# Varying a minibinder against cerebral dopamine neurotrophic factor

The target is human cerebral dopamine neurotrophic factor.

Target sequence: QGQEAGGRPGADCEVCKEFLNRFYKSLIDRGVNFSLDTIEKELISFCLDTKGKENRLCYYLGATKDAATKILSEVTRPMSVHMPAMKICEKLKKLDSQICELKYEKTLDLASVDLRKMRVAELKQILHSWGEECRACAEKTDYVNLIQELAPKYAATHPKTEL

Starting binder: NVIERLRDFLELVADWLEFLEQTREALENGGDVTPEEFAYYLELFREFVERDGEEIIRMMEEELQ

Backbone model:
């Protein structure tokens, strides 16, 4: 059963929810014994293969060897009784707010956004993430035009107005 | 020990109840919870209480002997 709150972009605790849902599904699919010891070993092993924000989450949980704090039991105990990831992440947030502040990097999906409705600050962030800047931009439309011009080089999809 | 095991169990029950209340409210208010999903969560909770409750009762009986 998929837990409904995990994985929505911009949702609170999005990395935590997606990660724990995927981890839980891997335990179910493999028919793992749901003892505390087994879940902990599986979590540490699962964390070895993580990168980016999910590896950062593993660090906050204490599942990496350089982790300063270990709160693995706050995941394994509720998971051993099949508590949904949404609730587990909600409790983890109370223990360490950094856990729920993790967000996946936005891949700009130009087919699903209207650049003209974004704030100038957001448009600048897109350019900075690509390593670009606009030296001659005086107003929002300048930023929008530059992003559309650069989209074939950096974006996952072209802007919908250029198709 | 039995007391610590029972404390852990009750803490998990409380967390589950909080979650169930939240999902029931979402179901009643037209949120992102379907009746089937709520029934599934309730079944998971029932299975947890049954399994762990039986274990704890056995542990108490052993302690009293």

All structures and shifts in binding described here are computed, and none has been checked by experiment.

## p.Asn1Gln, p.Ile3Met, p.Ala14Glu and p.Val33Gly

In the starting binder, our first baseline, loop residues Asn1 and Val33 and helix 1 residues Ile3 and Ala14 make no lasting contact with the target. Computed binding goes down slightly. The replacements stay unengaged, while binder Glu11 gains a salt bridge to target Arg77 but also lies near target Glu74. No single change can be blamed.

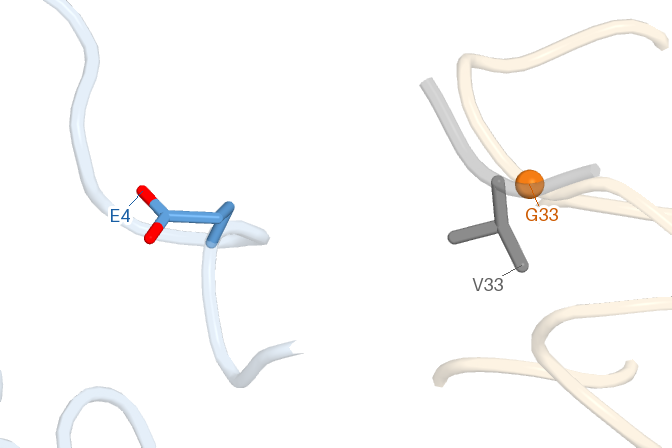
The p.Val33Gly change, with the old side chain gray, the new residue orange and target Glu4 blue. In every panel, a dashed line is a polar contact in that particular model; the text follows the consensus of the predictions, so the two can differ.

## p.Gln22Tyr, p.Glu37Leu, p.Tyr40Ser and p.Phe48Lys

Binder Gln22, on helix 1, grazes target Glu90. On helix 2, Glu37 is free, Tyr40 rests on target Gln1 and Phe48 covers target Val81. Predicted affinity is far lower, and the variant cannot be placed reliably. Putting a charged lysine against a hydrophobic valine is a plausible cause, though it is not tested alone.

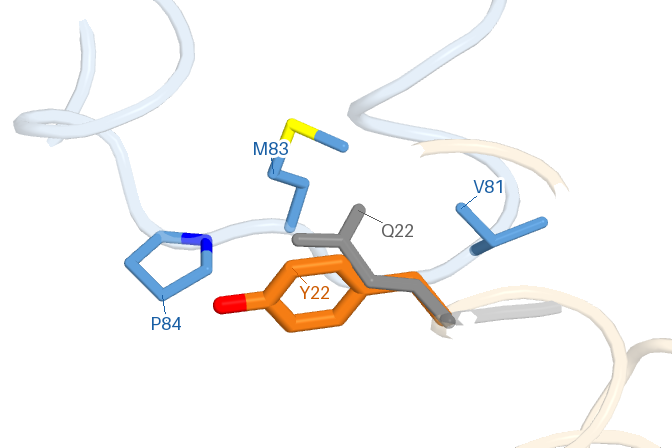
The p.Gln22Tyr change near target Val81, Met83 and Pro84, with the old binder overlaid on the new pose.

## p.Glu21Gly, p.Tyr40Arg and p.Glu54Arg

Binder Tyr40 touches target Gln1, whereas Glu21 on helix 1 and Glu54 on helix 2 have no regular partner. The set is predicted to be neutral, so the baseline stays. Arg40 lets go of the target and binder Trp16 loses target Pro84, but binder Asp8 now leans on target Arg77, perhaps compensating.

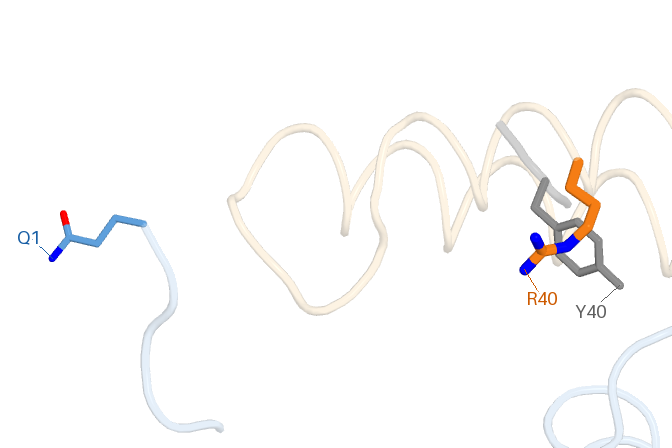
The p.Tyr40Arg change beside target Gln1.

## p.Ile3Met, p.Gln22Glu, p.Tyr41Asp and p.Ile57Ala

Binder Tyr41, on helix 2, lies against target Pro84, and Gln22 skims target Glu90; Ile3 and helix 2's Ile57 are outside the interface. Computed binding goes down sharply, leaving no trustworthy arrangement of the complex. Aromatic rings sit well on proline, so aspartate probably sacrifices useful packing, and Glu22 may also repel target Glu90.

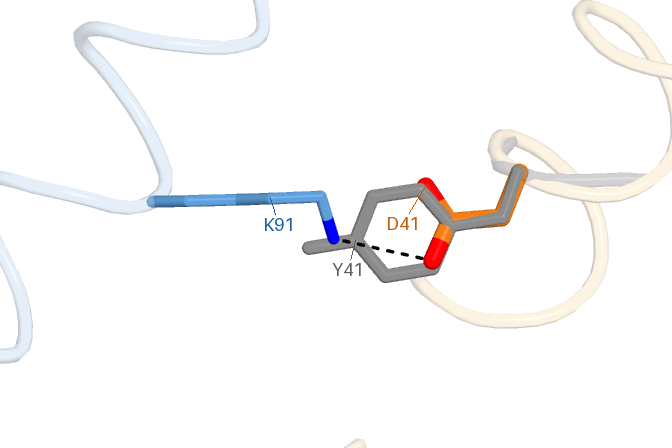
The p.Tyr41Asp change and target Lys91, with the old binder superposed on the new pose.

## p.Asn1Gln, p.Val33Gly and p.Glu61Arg

Neither the binder's two loop residues nor Glu61, late in helix 2, consistently touches the target. This combination is predicted to be strongly deleterious, and its docking becomes uncertain. The contacts offer no explanation.

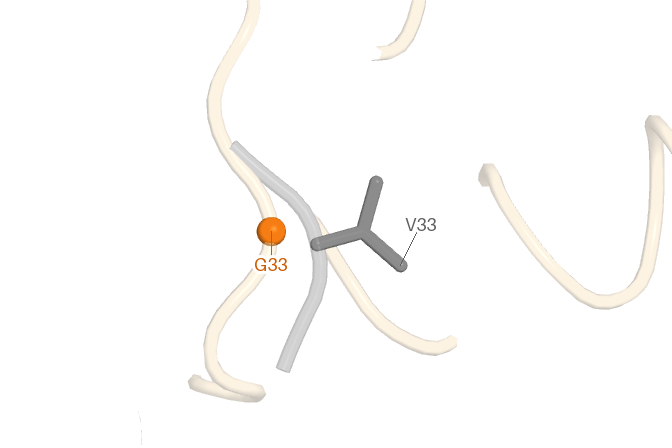
The p.Val33Gly change, with the old binder overlaid on the new pose and no target residue near enough to draw.

## p.Ile3Met, p.Ala14Glu, p.Arg24Ala and p.Glu61Arg

Binder Ile3, Ala14 and Arg24 on helix 1, like Glu61 on helix 2, lack stable target partners. Computed binding goes up, and this variant becomes the baseline. The new side chains do not engage the target either, so any benefit is presumably indirect, perhaps through helix stability or the distribution of surface charge.

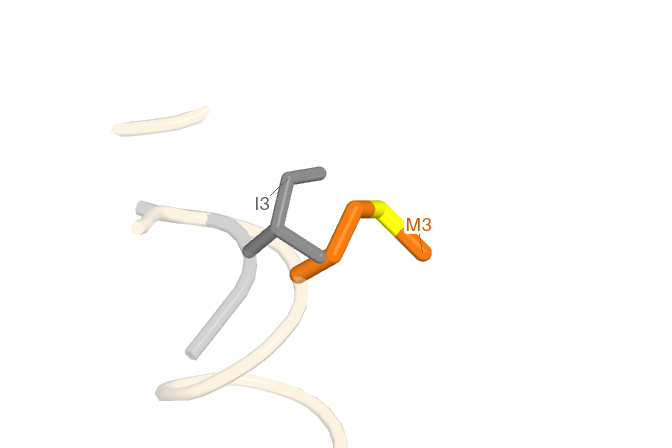
The p.Ile3Met change, with no target residue within drawing range.

## p.Gln22Glu, p.Leu44Asn, p.Glu54Arg and p.Ile56Val

On binder helix 2, Leu44 sits against target His82, while Glu54 and Ile56 are unengaged; Gln22 just reaches target Glu90. Predicted affinity is lower. Asn44 still meets His82, but offers its ring less hydrophobic surface, and Glu22 puts a negative charge beside Glu90. Either could outweigh the gains, which include binder Trp16 touching target Val81.

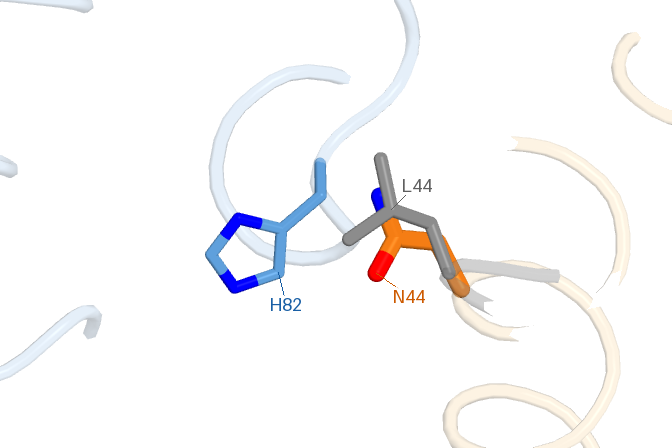
The p.Leu44Asn change against target His82.

## p.Asp8Glu, p.Gln22Arg, p.Tyr41His and p.Leu44Arg

In this baseline, binder Asp8 on helix 1 forms a salt bridge with target Arg77. Gln22 brushes target Glu90, and Tyr41 and Leu44 cover target Pro84 and His82. The variant is predicted to be deleterious. Glu8 loses the bridge despite keeping the charge, suggesting that length matters. Arg22 pairs with Glu90 but approaches the target's positive Lys87. His41 keeps Pro84 and adds target Leu163, and Arg44 keeps His82, though these more polar side chains may pack less favorably.

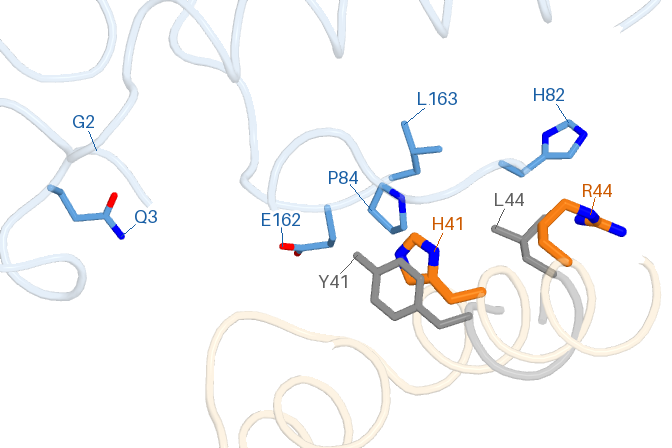
The p.Tyr41His and p.Leu44Arg changes with target Gly2, Gln3, His82, Pro84, Glu162 and Leu163.

## p.Val13Lys, p.Val33Gly, p.Glu54Arg and p.Ile57Ala

Binder Val13 on helix 1, Val33 in the loop, and Glu54 and Ile57 on helix 2 have no persistent target contact. Predicted affinity is slightly higher, and all four changes are carried forward. The replacements remain off the interface, but binder Leu12 now reaches target Arg77, which may reflect slightly better seating of helix 1.

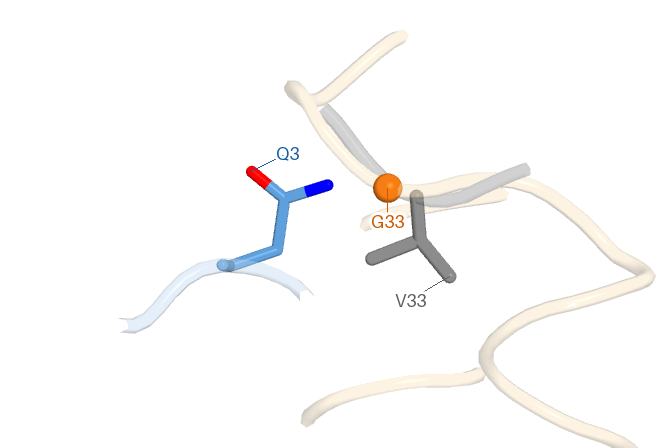
The p.Val33Gly change near target Gln3.

## p.Gln22Glu, p.Asp32Ser, p.Leu44Arg and p.Ala57Phe

Binder Gln22 now hydrogen-bonds to target Glu90, and Leu44 contacts target His82; loop residue Asp32 and helical Ala57 are free. Computed binding goes down. Arg44 retains His82, Ser32 grazes target Gly7 and Phe57 finds no partner. Glu22 trades a hydrogen bond for neighboring negative charges, a likely cost that fits the earlier variants containing it, although none isolates it.

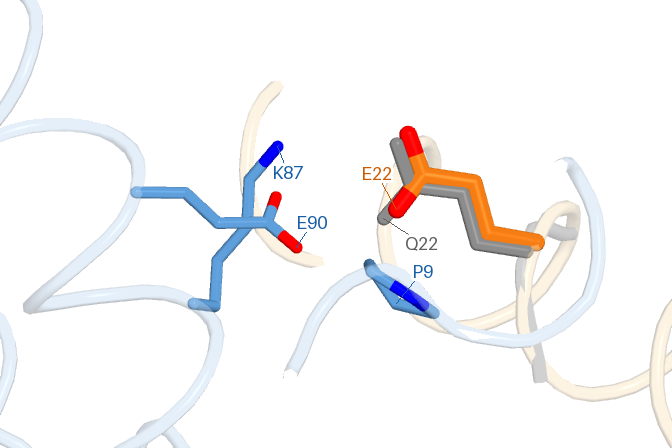
The p.Gln22Glu change with target Pro9, Lys87 and Glu90, the old binder overlaid on the new pose.

## p.Asp15Leu, p.Phe48Met and p.Asp52Ile

Binder Asp15, on helix 1, nestles among target Met83, Lys87 and Lys91, forming a salt bridge with the last. On helix 2, Phe48 presses on target Val81 and Asp52 only skims it. Predicted affinity is much lower. The replacements keep those neighbors, but leucine cannot pair with Lys91, which turns to binder Glu11. Binder Trp16 also loses its packing with target His82 and its hydrogen bond to the Val81 backbone. Keeping the same neighbors seems not to make up for losing these polar interactions.

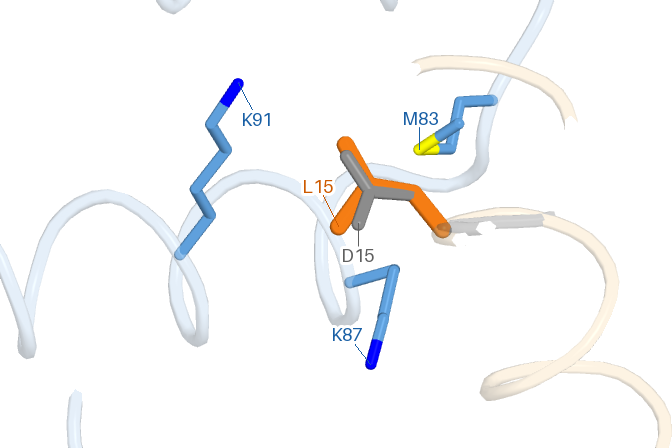
The p.Asp15Leu change among target Met83, Lys87 and Lys91.

## p.Asp15Trp, p.Phe19Met, p.Gln22His and p.Phe48Ile

Binder Phe19, on helix 1, fits against target Pro84, Met86 and Lys87, while Asp15, Gln22 and Phe48 hold target Lys91, Glu90 and Val81, respectively. Together the changes are predicted to be severely deleterious, and no dependable binding mode emerges. Removing a salt bridge and two aromatic rings at once probably strips too much from the interface.

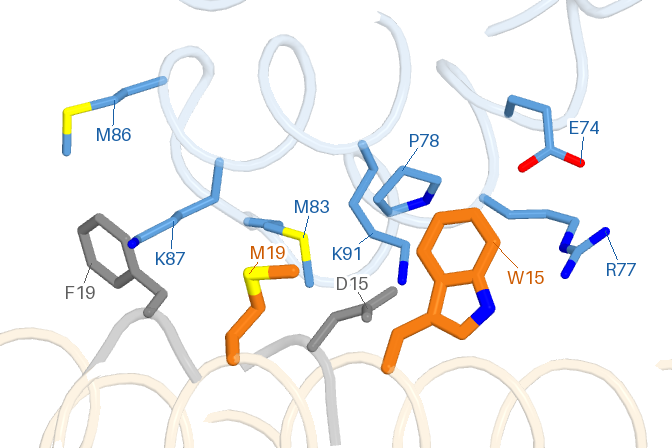
The p.Asp15Trp and p.Phe19Met changes with target Glu74, Arg77, Pro78, Met83, Met86, Lys87 and Lys91.

## p.Leu12Phe, p.Tyr40Ser, p.Leu44Arg and p.Asp52Phe

Binder Leu12, on helix 1, tucks against target Arg77, Pro78 and Val81. Tyr40 and Leu44 meet target Gln1 and His82, and Asp52 brushes Val81. Computed binding goes down steeply, and the binder shifts. Phe12 extends to target Met83, while Arg44 reaches target Tyr24 and hydrogen-bonds to the backbone of His82 and Met83. Ser40 and Phe52 are disengaged. The bulkier Phe12 may be pushing the helix out of place.

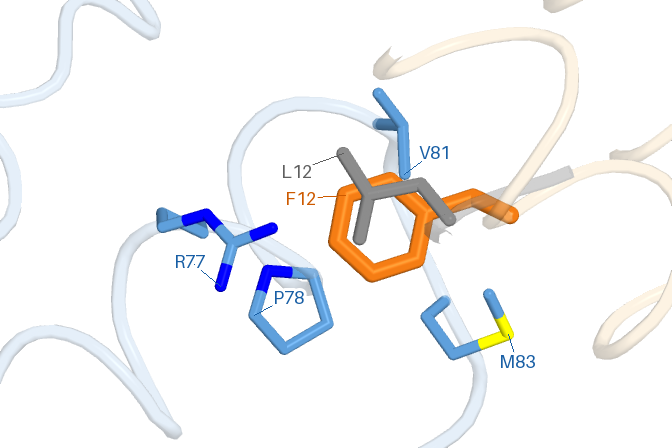
The p.Leu12Phe change with target Arg77, Pro78, Val81 and Met83.

## p.Glu21Gly, p.Tyr40Arg and p.Glu43Arg

Binder Tyr40 still rests on target Gln1, while Glu21 and helix 2's Glu43 have no settled partner. The variant is predicted to be slightly beneficial and becomes the baseline. None of the new residues holds the target, so the Gln1 contact appears dispensable. The first two changes were earlier part of a neutral set, so Arg43 or the altered background may make the difference.

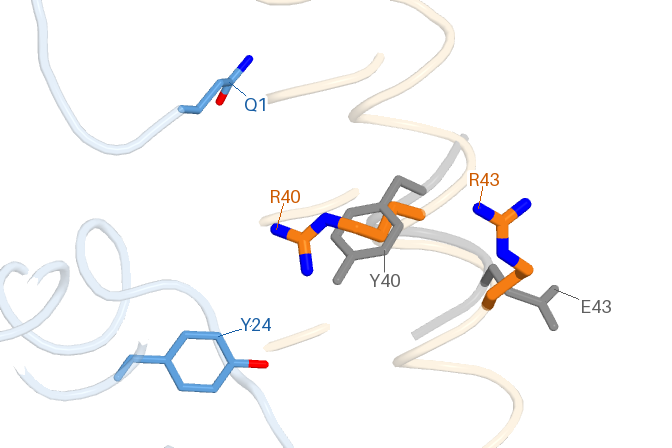
The p.Tyr40Arg and p.Glu43Arg changes with target Gln1 and Tyr24.

## p.Leu12Phe, p.Tyr41Glu and p.Leu44Arg

Binder Leu12 contacts target Arg77, Pro78 and Val81, with Tyr41 on target Pro84 and Leu44 on target His82. Predicted affinity is far lower. Phe12 again adds target Met83, Arg44 again engages target Tyr24 and the His82 and Met83 backbone, and Glu41 leaves Pro84 to hydrogen-bond with target Gln3. Binder Asp15 loses its packing against target Lys87 and Lys91, suggesting that the new contacts come at the expense of central ones.

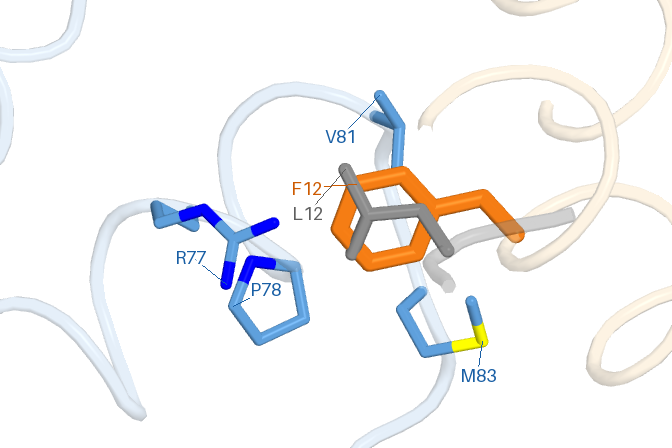
The p.Leu12Phe change in this variant, beside target Arg77, Pro78, Val81 and Met83.

## The final design and what the target wants

The best design is the one completed by p.Glu21Gly, p.Tyr40Arg and p.Glu43Arg: NVMERLRDFLELKEDWLEFLGQTAEALENGGDGTPEEFARYLRLFREFVERDGREIARMMREELQ

It also carries p.Ile3Met, p.Val13Lys, p.Ala14Glu, p.Arg24Ala, p.Val33Gly, p.Glu54Arg, p.Ile57Ala and p.Glu61Arg. Its predicted affinity is far higher than the starting binder's, and its interface is modelled with confidence. No changed residue makes a lasting target contact, so the gain appears indirect.

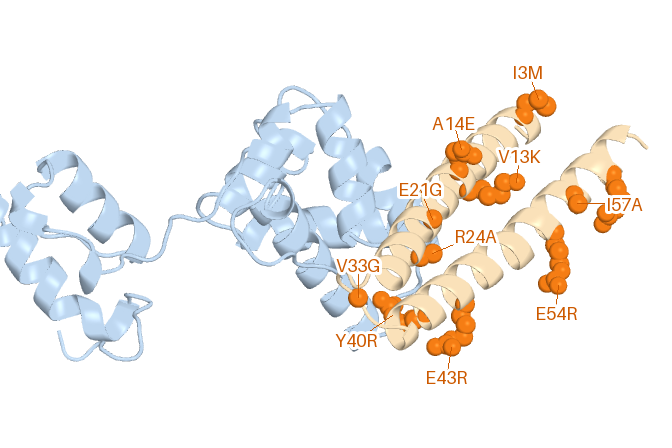
The final complex, with the target pale blue, the binder pale orange and side chains that differ from the start as orange spheres.

The predictions favor a hydrophobic face over target Pro78 to Met86. Binder helix 1 supplies a medium-sized aliphatic Leu12 for target Pro78 and Val81, and an aromatic Phe19 for target Pro84, Met86 and Lys87. Between them, Trp16, never varied here, covers the target's His82 to Pro84 loop and hydrogen-bonds to the Val81 backbone. Helix 2 adds aromatic Tyr41, aliphatic Leu44 and aromatic Phe48 on target Pro84, His82 and Val81. Around this face, the binder's acidic Asp8, Asp15 and Glu18 pair with target Arg77, Lys91 and Lys87.

The predictions disfavor variants with an acid at binder position 22, extra bulk at 12, no carboxylate at 15, or polar replacements at 41, 44 and 48, although each was tested only alongside other changes. They favor keeping this core intact and exploring the positions outside it.